# Mutating an antibody Fv against a helix-turn-helix protein

A tryptophan on a strand, able both to pack and to donate a hydrogen bond, was the most distinctive residue of this site. The target was a helix-turn-helix type 11 domain-containing protein from Nitrososphaerota, possibly just one domain of it. All structures and binding effects described here are computed predictions, not measurements.

Target: MVYVWIFRRFPEGNIDPRQLRILLFLKNNGPHTSGEIARTLGYSAKYTRRALQFLRRIGAVDVYLKPRRGLEDFE

Starting Fv: VH: QVQLVQSGAEVKKPGASVKVSCKASGYTFSYYIISWVRQAPGQGLEWMGWIVSYSDETSYNQKLQGRVTMTTDTSTSTAYMELRSLRSDDTAVYYCARTVYRMGDLFTYWGQGTLVTVSS VL: DIVMTQSPDSLAVSLGERATINCKSSQSLLNEELDEDTLTWYQQKPGQPPKLLIYWGTTRYSGVPDRFSGSGSGTDFTLTISSLQAEDVAVYYCQSTLQTPYTFGQGTKLEIK

Predicted complex (target, then binder):
Amino acid sequence: MVYVWIFRRFPEGNIDPRQLRILLFLKNNGPHTSGEIARTLGYSAKYTRRALQFLRRIGAVDVYLKPRRGLEDFE
Amino acid sequence: QVQLVQSGAEVKKPGASVKVSCKASGYTFSYYIISWVRQAPGQGLEWMGWIVSYSDETSYNQKLQGRVTMTTDTSTSTAYMELRSLRSDDTAVYYCARTVYRMGDLFTYWGQGTLVTVSS
Amino acid sequence: DIVMTQSPDSLAVSLGERATINCKSSQSLLNEELDEDTLTWYQQKPGQPPKLLIYWGTTRYSGVPDRFSGSGSGTDFTLTISSLQAEDVAVYYCQSTLQTPYTFGQGTKLEIK
């Protein structure tokens, strides 16, 4: 089981440019784990989790727990 | 509306097996995990395991000592829990519950329960 | 396994008064991926399956009356019923979903005084 993060909407307010890159990555590439996002964008794992947690609290992303196999099967 | 309907009560002898069914309706069965939870008379709740409807991936409570098998039939939207080598302390109400991945495995819908009595 | 311990085992509270149920876990329930405590509260009335009340420690599930509230974090959690109603007579369970096996507290029986 792994957590995957998904794009929901752009927020009404301004966000940090690195947070915006994470949001755009999810919009353009679909659901990903925080580890995959961190490696792809060159951010630390801790920063990426913090950014995703913030984006979720403001309604820009969601997260769900799914089996590691068949990530696309949950869409 | 989401509904989980379980098979009827069963009486078994020690050493036998029981297979409880849980038929789901009102949602896309293959999108969700089914958990099984039991409750001995007058006691608390015990999580038995979960099964992923679309991949057959399972996780079992190790306290059941490998005596449990969970399966699904997606063509009938039905989950099954089989408990083998029954003992008298397996007497309980057995529940199926649908969990929501998005909210950290929240048990949002429950079946009505199935009483399994194990007596010599 | 994560051990969940509730207190008290039972309590009696007069109608309209506040009921408080405590839950303690053997380790922190903070999920670092989510930054949430993966602690859930259920209500179970006689002859019925459990019903979800509170998730992530403090969030009320849809349709749950606002007299129910959750508080606490880490290892110490509290369910509060601000003004007890007759229909609130039940057994209440906390549950950890931080990791498998998912584990429940032993339950707290709530009665009308």

Numbering is sequential along each chain. Binder residues carry VH or VL, and all others belong to the target. Each step mutated the incumbent, the best design so far, and was compared with it.

1. VH Glu57Leu + VH Arg102Met + VL Trp56Glu altered a glancing contact with Met1, Pro67 and Arg68, an arginine that paired with Asp62 and packed on Tyr64 near the like-charged Arg8, and a ring resting on Arg56. The set was predicted to be strongly deleterious and was dropped. No reliable pose emerged. Losing a salt bridge and aromatic packing together may have been too costly.

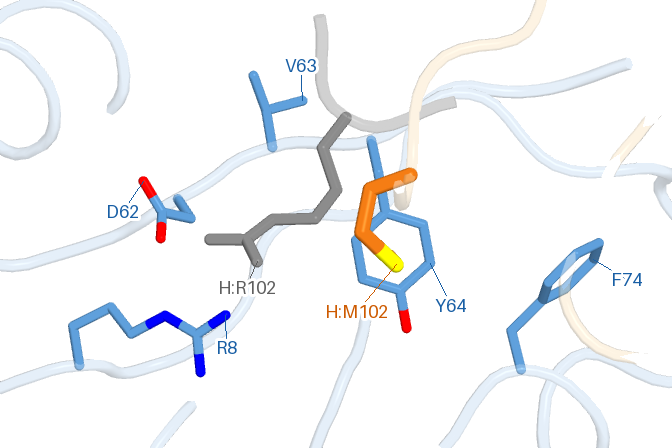
VH Arg102Met, overlaid on the earlier pose near Arg8, Asp62 and Tyr64, with old side chains gray, new ones orange and target residues blue. In every panel, a dashed line is a polar contact in that particular model; the text follows the consensus of the predictions, so the two can differ.

2. In VH Tyr54Lys + VL Leu34Val + VL Asp35Gly, the tyrosine had hydrogen-bonded to the Arg69 backbone. The leucine had packed on Tyr3 and Val63, with a backbone bond to Arg56, and the aspartate had touched Gln53 and formed a salt bridge and backbone bond with Arg57. The variant was expected to enhance affinity and became the incumbent. VH Lys54 lay against Gly70, VL Val34 kept the hydrophobic contacts, and VL Gly35 only brushed the helix. Since polar bonds were lost, along with VL Glu33's packing on Trp5, the contacts did not explain the gain.

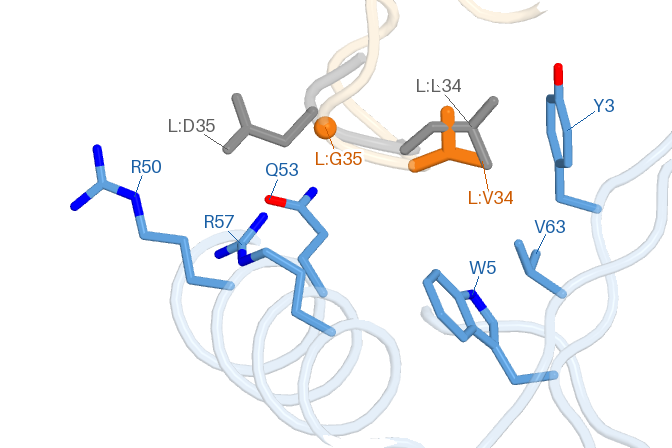
VL Leu34Val + VL Asp35Gly beside Tyr3, Gln53, Arg57 and Val63.

3. VH Trp50Tyr + VH Tyr101His + VH Arg102Ile + VL Trp56Asp replaced four large residues. Respectively, they had packed on Met1, grazed Tyr64 and Asp73, packed on Tyr64 while bonding to the Phe74 and Glu75 backbone, and covered Arg56 and Val63. A large reduction in affinity was expected, and the incumbent stayed. VH His101 and VH Ile102 both packed on Tyr64, but the backbone bonds vanished, and VH Tyr50 and VL Asp56 hardly reached their partners. An acid near Arg56 was probably a poor substitute for a broad ring.

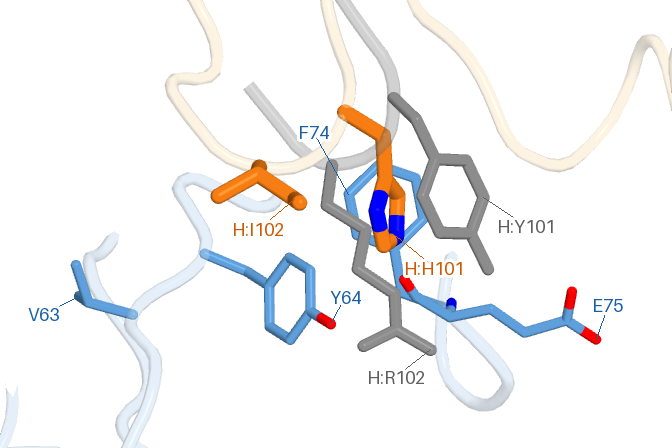
VH Arg102Ile + VH Tyr101His near Tyr64, Phe74 and Glu75, with the old binder overlaid on the new pose.

4. Before VH Gly104Ala + VL Glu33Leu + VL Tyr102Lys, the glycine had shared a backbone hydrogen bond with Leu65, which the tyrosine grazed. The glutamate had bonded to Trp5 and Ser34 and packed on Tyr3 and Arg49. The combination was predicted to be highly deleterious and was discarded. VH Ala104 added packing on Met1 and Leu65, whereas VL Lys102 made no stable contact. The likeliest cost lay with VL Leu33, whose hydrocarbon side chain could not accept the bonds from Trp5 and Ser34.

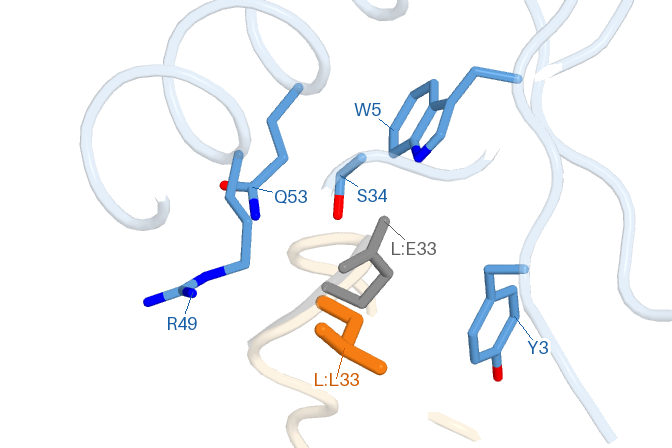
VL Glu33Leu among Tyr3, Trp5, Ser34 and Arg49.

5. VH Lys54Ser + VH Ser55Asn + VL Gly57Ala changed a lysine resting on Gly70, a serine skimming Arg69 and Gly70, and a glycine without a steady partner. The predicted effect was neutral, so the incumbent remained. Both new VH residues touched the loop around Pro67 only lightly, and VL Ala57 stayed clear. These positions seemed to contribute little.

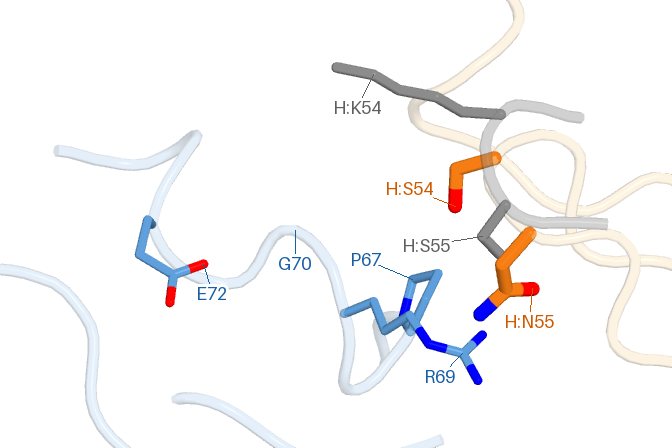
VH Ser55Asn + VH Lys54Ser near Pro67, Arg69 and Gly70.

6. VH Tyr101Arg + VL Asn31Tyr removed a ring in faint contact with Tyr64 and Asp73, and an amide that packed on and hydrogen-bonded to Tyr3. The pair was expected to reduce affinity sharply and was rejected. The complex could not be modelled with confidence. A tyrosine may have been too bulky for the asparagine's place, although the arginine could also have been responsible.

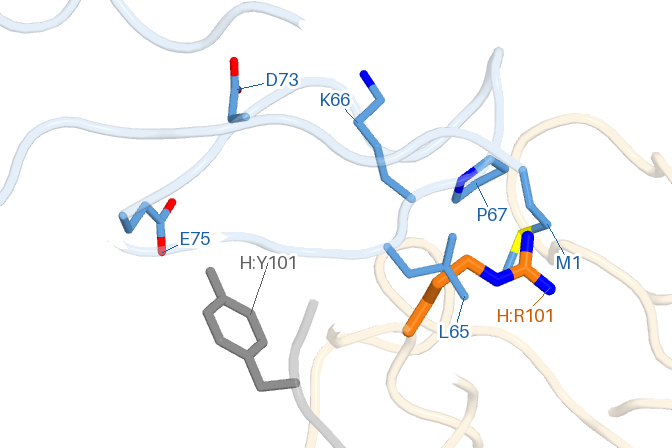
VH Tyr101Arg, overlaid on the earlier pose near Leu65, Asp73 and Glu75.

7. VH Tyr31Asp + VH Ile33Tyr + VH Tyr101Arg + VL Asn31Tyr repeated that pair and also changed a tyrosine grazing Leu71 and an isoleucine packed on Met1 and Pro67. This too was predicted to be severely deleterious and was set aside. With the pose again uncertain, the added mutations offered no rescue, and their own effects remained unknown.

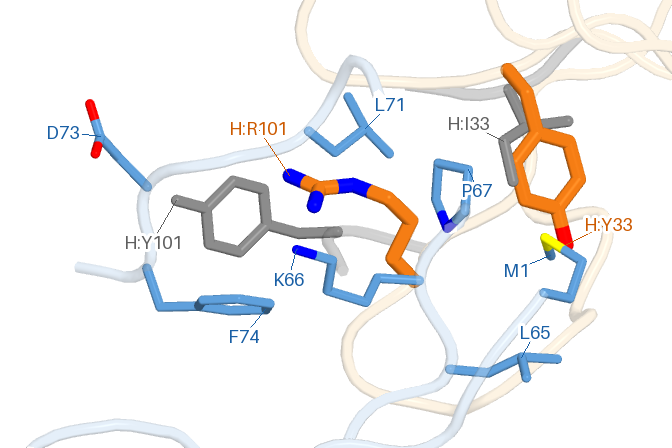
VH Tyr101Arg + VH Ile33Tyr, overlaid on the earlier pose near Met1, Pro67 and Asp73.

8. VH Tyr31Ser + VH Arg102Asn + VL Gly35Asn affected the light contact with Leu71, the arginine's hold on Tyr64, Phe74 and Glu75, and the glycine beside Gln53 and Arg57. Affinity was expected to fall, and the incumbent was kept. VH Ser31 found no steady partner, and VH Asn102 retained only Tyr64. VL Asn35 packed on Gln53 and VH Lys54 gained a salt bridge to Asp73, but VL Asn31 lost its bond to Tyr3. The losses apparently outweighed the gains.

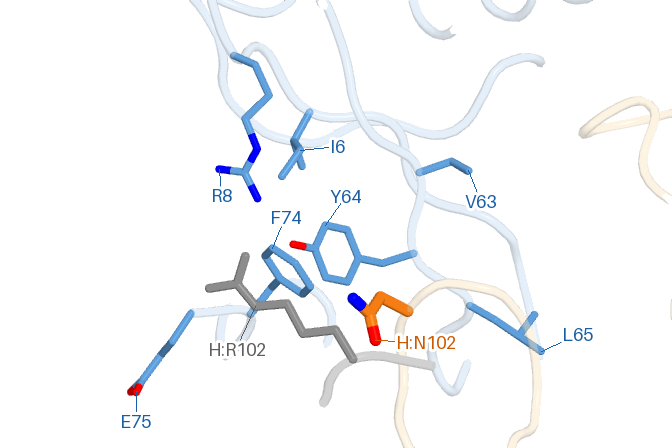
VH Arg102Asn near Tyr64, Phe74 and Glu75.

9. VH Ser55Asp + VL Glu33Trp + VL Gly35Thr replaced the glutamate bonded to Trp5 and Ser34, plus two small residues that skimmed the Arg69 loop and the Gln53 helix. The prediction was strongly deleterious, and nothing was carried forward. No dependable pose was found. As in step 4, the carboxylate's hydrogen bonds were a plausible loss, perhaps compounded here by crowding.

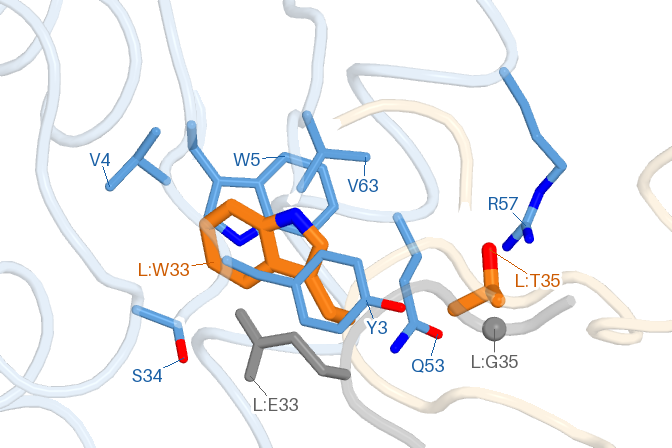
VL Glu33Trp + VL Gly35Thr, overlaid on the earlier pose near Trp5, Ser34 and Gln53.

10. VH Ser55Gln + VH Arg102Ile + VL Gly35Asn + VL Glu36Lys revisited those two small residues and the arginine on Tyr64, and changed the glutamate paired with Arg56. A steep reduction in affinity was expected, leaving the incumbent in place. The binder's position was unresolved. Charge reversal beside Arg56 probably introduced repulsion, though it was not tested alone.

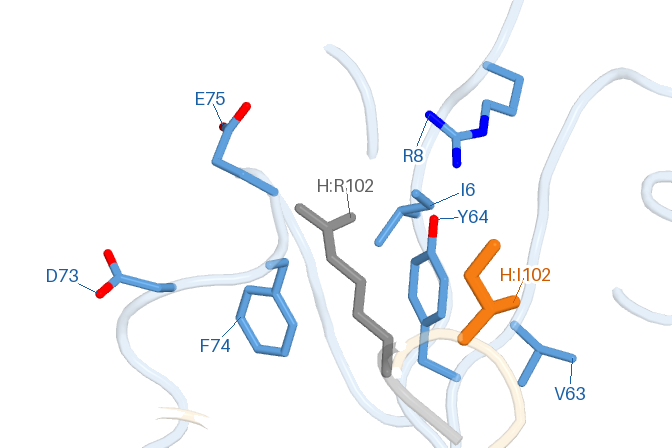
VH Arg102Ile near Arg8, Tyr64 and Phe74.

11. VH Ser55Phe + VL Glu36Leu put hydrophobic groups in place of the serine near Arg69 and Gly70 and the salt-bridge partner of Arg56. The pair was predicted to be deleterious and was not kept. VH Phe55 packed on Pro67, Arg69 and Gly70, while VL Leu36 still touched Arg56 but could not pair with its charge. Together with step 10, this suggested that the acid mattered.

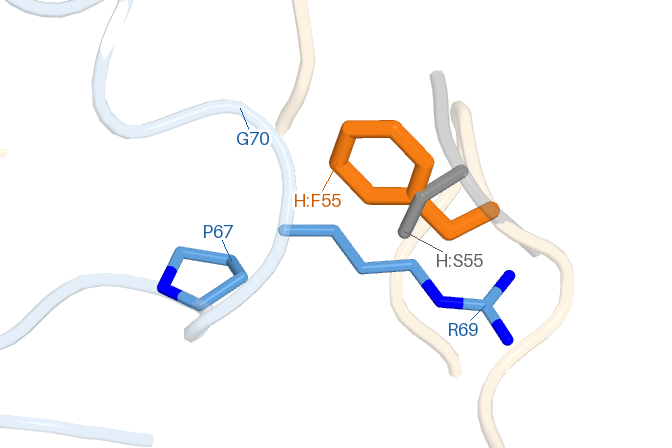
VH Ser55Phe beside Pro67, Arg69 and Gly70.

12. In VH Tyr31Ser + VH Ile33Val + VH Val100Pro + VH Gly104Ile, the tyrosine had grazed Leu71 and the isoleucine had packed on Met1 and Pro67. The valine had lacked a steady contact, and the glycine had bonded to Leu65 through its backbone. The set was predicted to be beneficial and became the incumbent. VH Ile104 packed on Met1, Leu65, Lys66, Pro67 and Phe74, though without that bond. VH Val33 met Pro67 and Phe74, VH Ser31 bonded to the Gly70 backbone, and VH Pro100 brushed Glu75. Filling a largely hydrophobic space plausibly helped, but no mutation could be credited alone: step 4 had added packing at VH 104, and step 8 had included the same serine, without a net predicted gain.

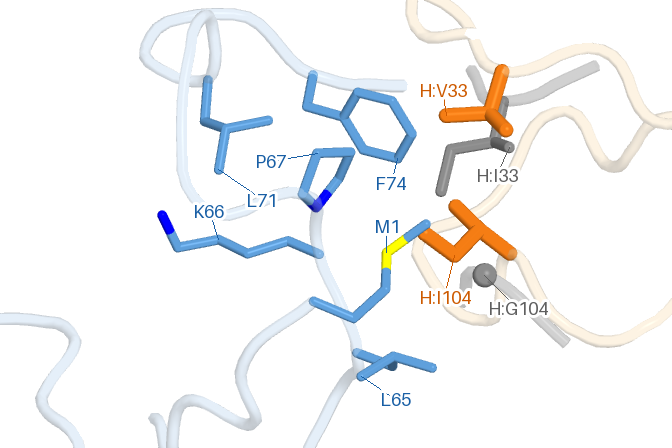
VH Gly104Ile + VH Ile33Val among Met1, Leu65, Pro67 and Phe74.

13. VH Tyr27Lys + VH Ser55Tyr + VL Gly35Phe changed a tyrosine grazing Glu75, a serine now packed on Arg69, and the glycine near Gln53 and Arg57. The variant was expected to reduce affinity greatly and was dropped. VH Lys27 lost contact, VH Tyr55 bonded to Asp73, and VL Phe35 packed on Arg49, Arg50 and Gln53. However, VL Glu32 and VL Glu33 lost their backbone bonds to Gln53, the former switching to Arg49. The phenyl ring may have displaced this loop.

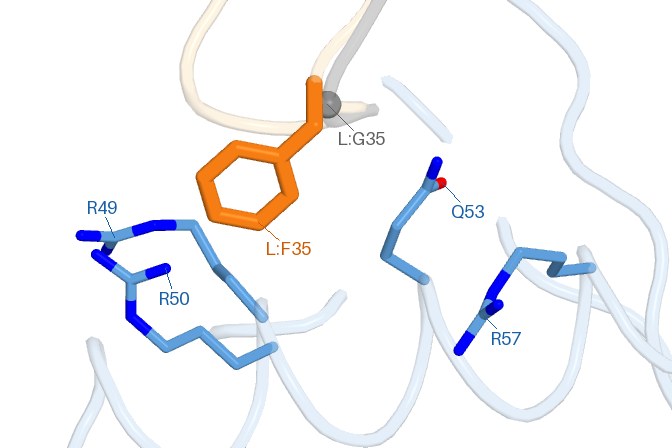
VL Gly35Phe beside Arg49, Arg50 and Gln53.

14. VH Arg102Phe + VL Tyr102Trp replaced the arginine, which now packed on Tyr64 and shared a backbone bond with Leu65, and a tyrosine with no steady contact. Enhanced affinity was expected, and the variant became the incumbent. VH Phe102 kept both interactions, and VL Trp102 reached Met1. VH Trp50 shifted from Met1 to Pro67, while VH Ile104 left Phe74 and regained the Leu65 bond. A ring may have suited Tyr64 better than the methionine, isoleucine or asparagine tried earlier, although the partners differed and the tryptophan could account for the gain.

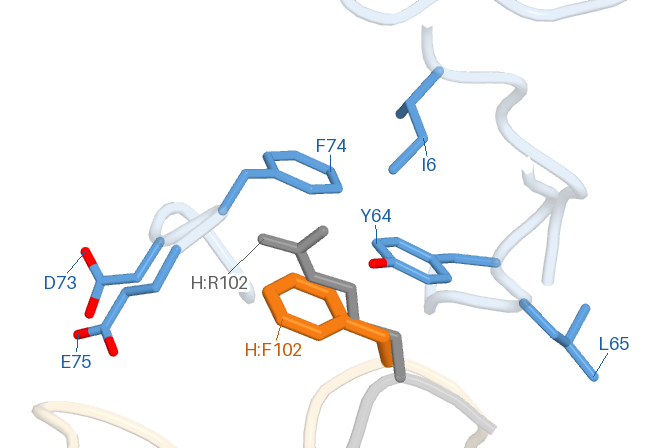
VH Arg102Phe next to Tyr64 and Leu65.

15. VH Val33Thr + VH Glu57Ser + VH Phe102Trp altered the valine on Pro67, a glutamate now bonded to the Arg68 and Arg69 backbone, and the ring on Tyr64. The outcome was predicted to be neutral, and the incumbent stood. VH Trp102 preserved the phenylalanine's interactions, but VH Thr33 only grazed Pro67, VH Ser57 lost contact, and VH Ser31 lost its Gly70 bond. Either those loop contacts mattered little or the larger ring compensated.

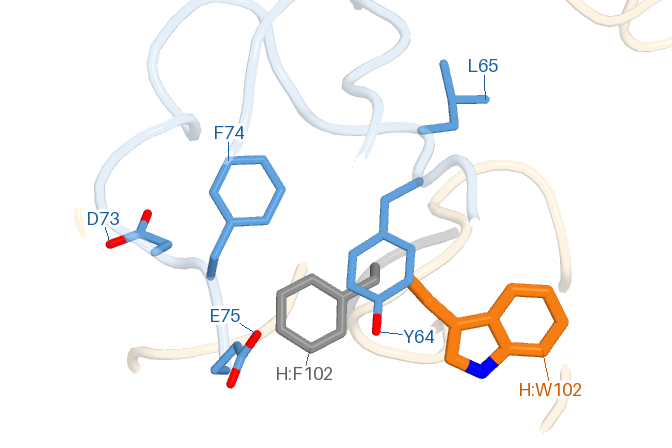
VH Phe102Trp next to Tyr64 and Leu65.

The best design came from step 14 and combined the mutations of steps 2, 12 and 14. Its interface was confidently modelled, and it was predicted to bind far better than the starting Fv.

Final Fv: VH: QVQLVQSGAEVKKPGASVKVSCKASGYTFSSYVISWVRQAPGQGLEWMGWIVSKSDETSYNQKLQGRVTMTTDTSTSTAYMELRSLRSDDTAVYYCARTPYFMIDLFTYWGQGTLVTVSS VL: DIVMTQSPDSLAVSLGERATINCKSSQSLLNEEVGEDTLTWYQQKPGQPPKLLIYWGTTRYSGVPDRFSGSGSGTDFTLTISSLQAEDVAVYYCQSTLQTPWTFGQGTKLEIK

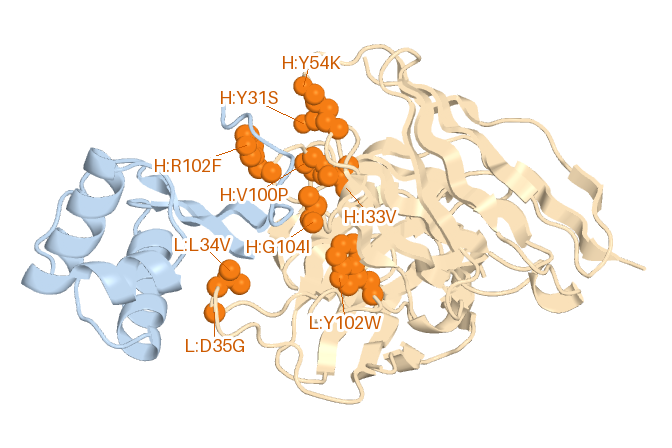
The final complex, with the target pale blue, the binder pale orange and side chains differing from the start as orange spheres.

Because mutations always came in groups, the preferences of single positions were inferred. On the VL side, the predictions favored polar partners: Asn31 for the target's Tyr3, Glu33 for its Trp5 and Ser34, and Glu36 for its Arg56. They also favored a compact hydrophobe at VL 34, glycine at VL 35, and tryptophan at VL 56 over Arg56 and Val63.

Along the target's Tyr64 strand and the following loop, they favored hydrophobic packing backed by main-chain bonds to Leu65. This meant an aromatic at VH 102, isoleucine at VH 104 against Met1, Leu65 and Pro67, and tryptophan at VL 102 on Met1.

The predictions argued against removing the acids at VL 33 and VL 36, replacing VL Asn31 or VL Trp56, and adding bulk at VL 35 or a ring at VH 55. Extra contacts at those last two positions never came with a net predicted gain.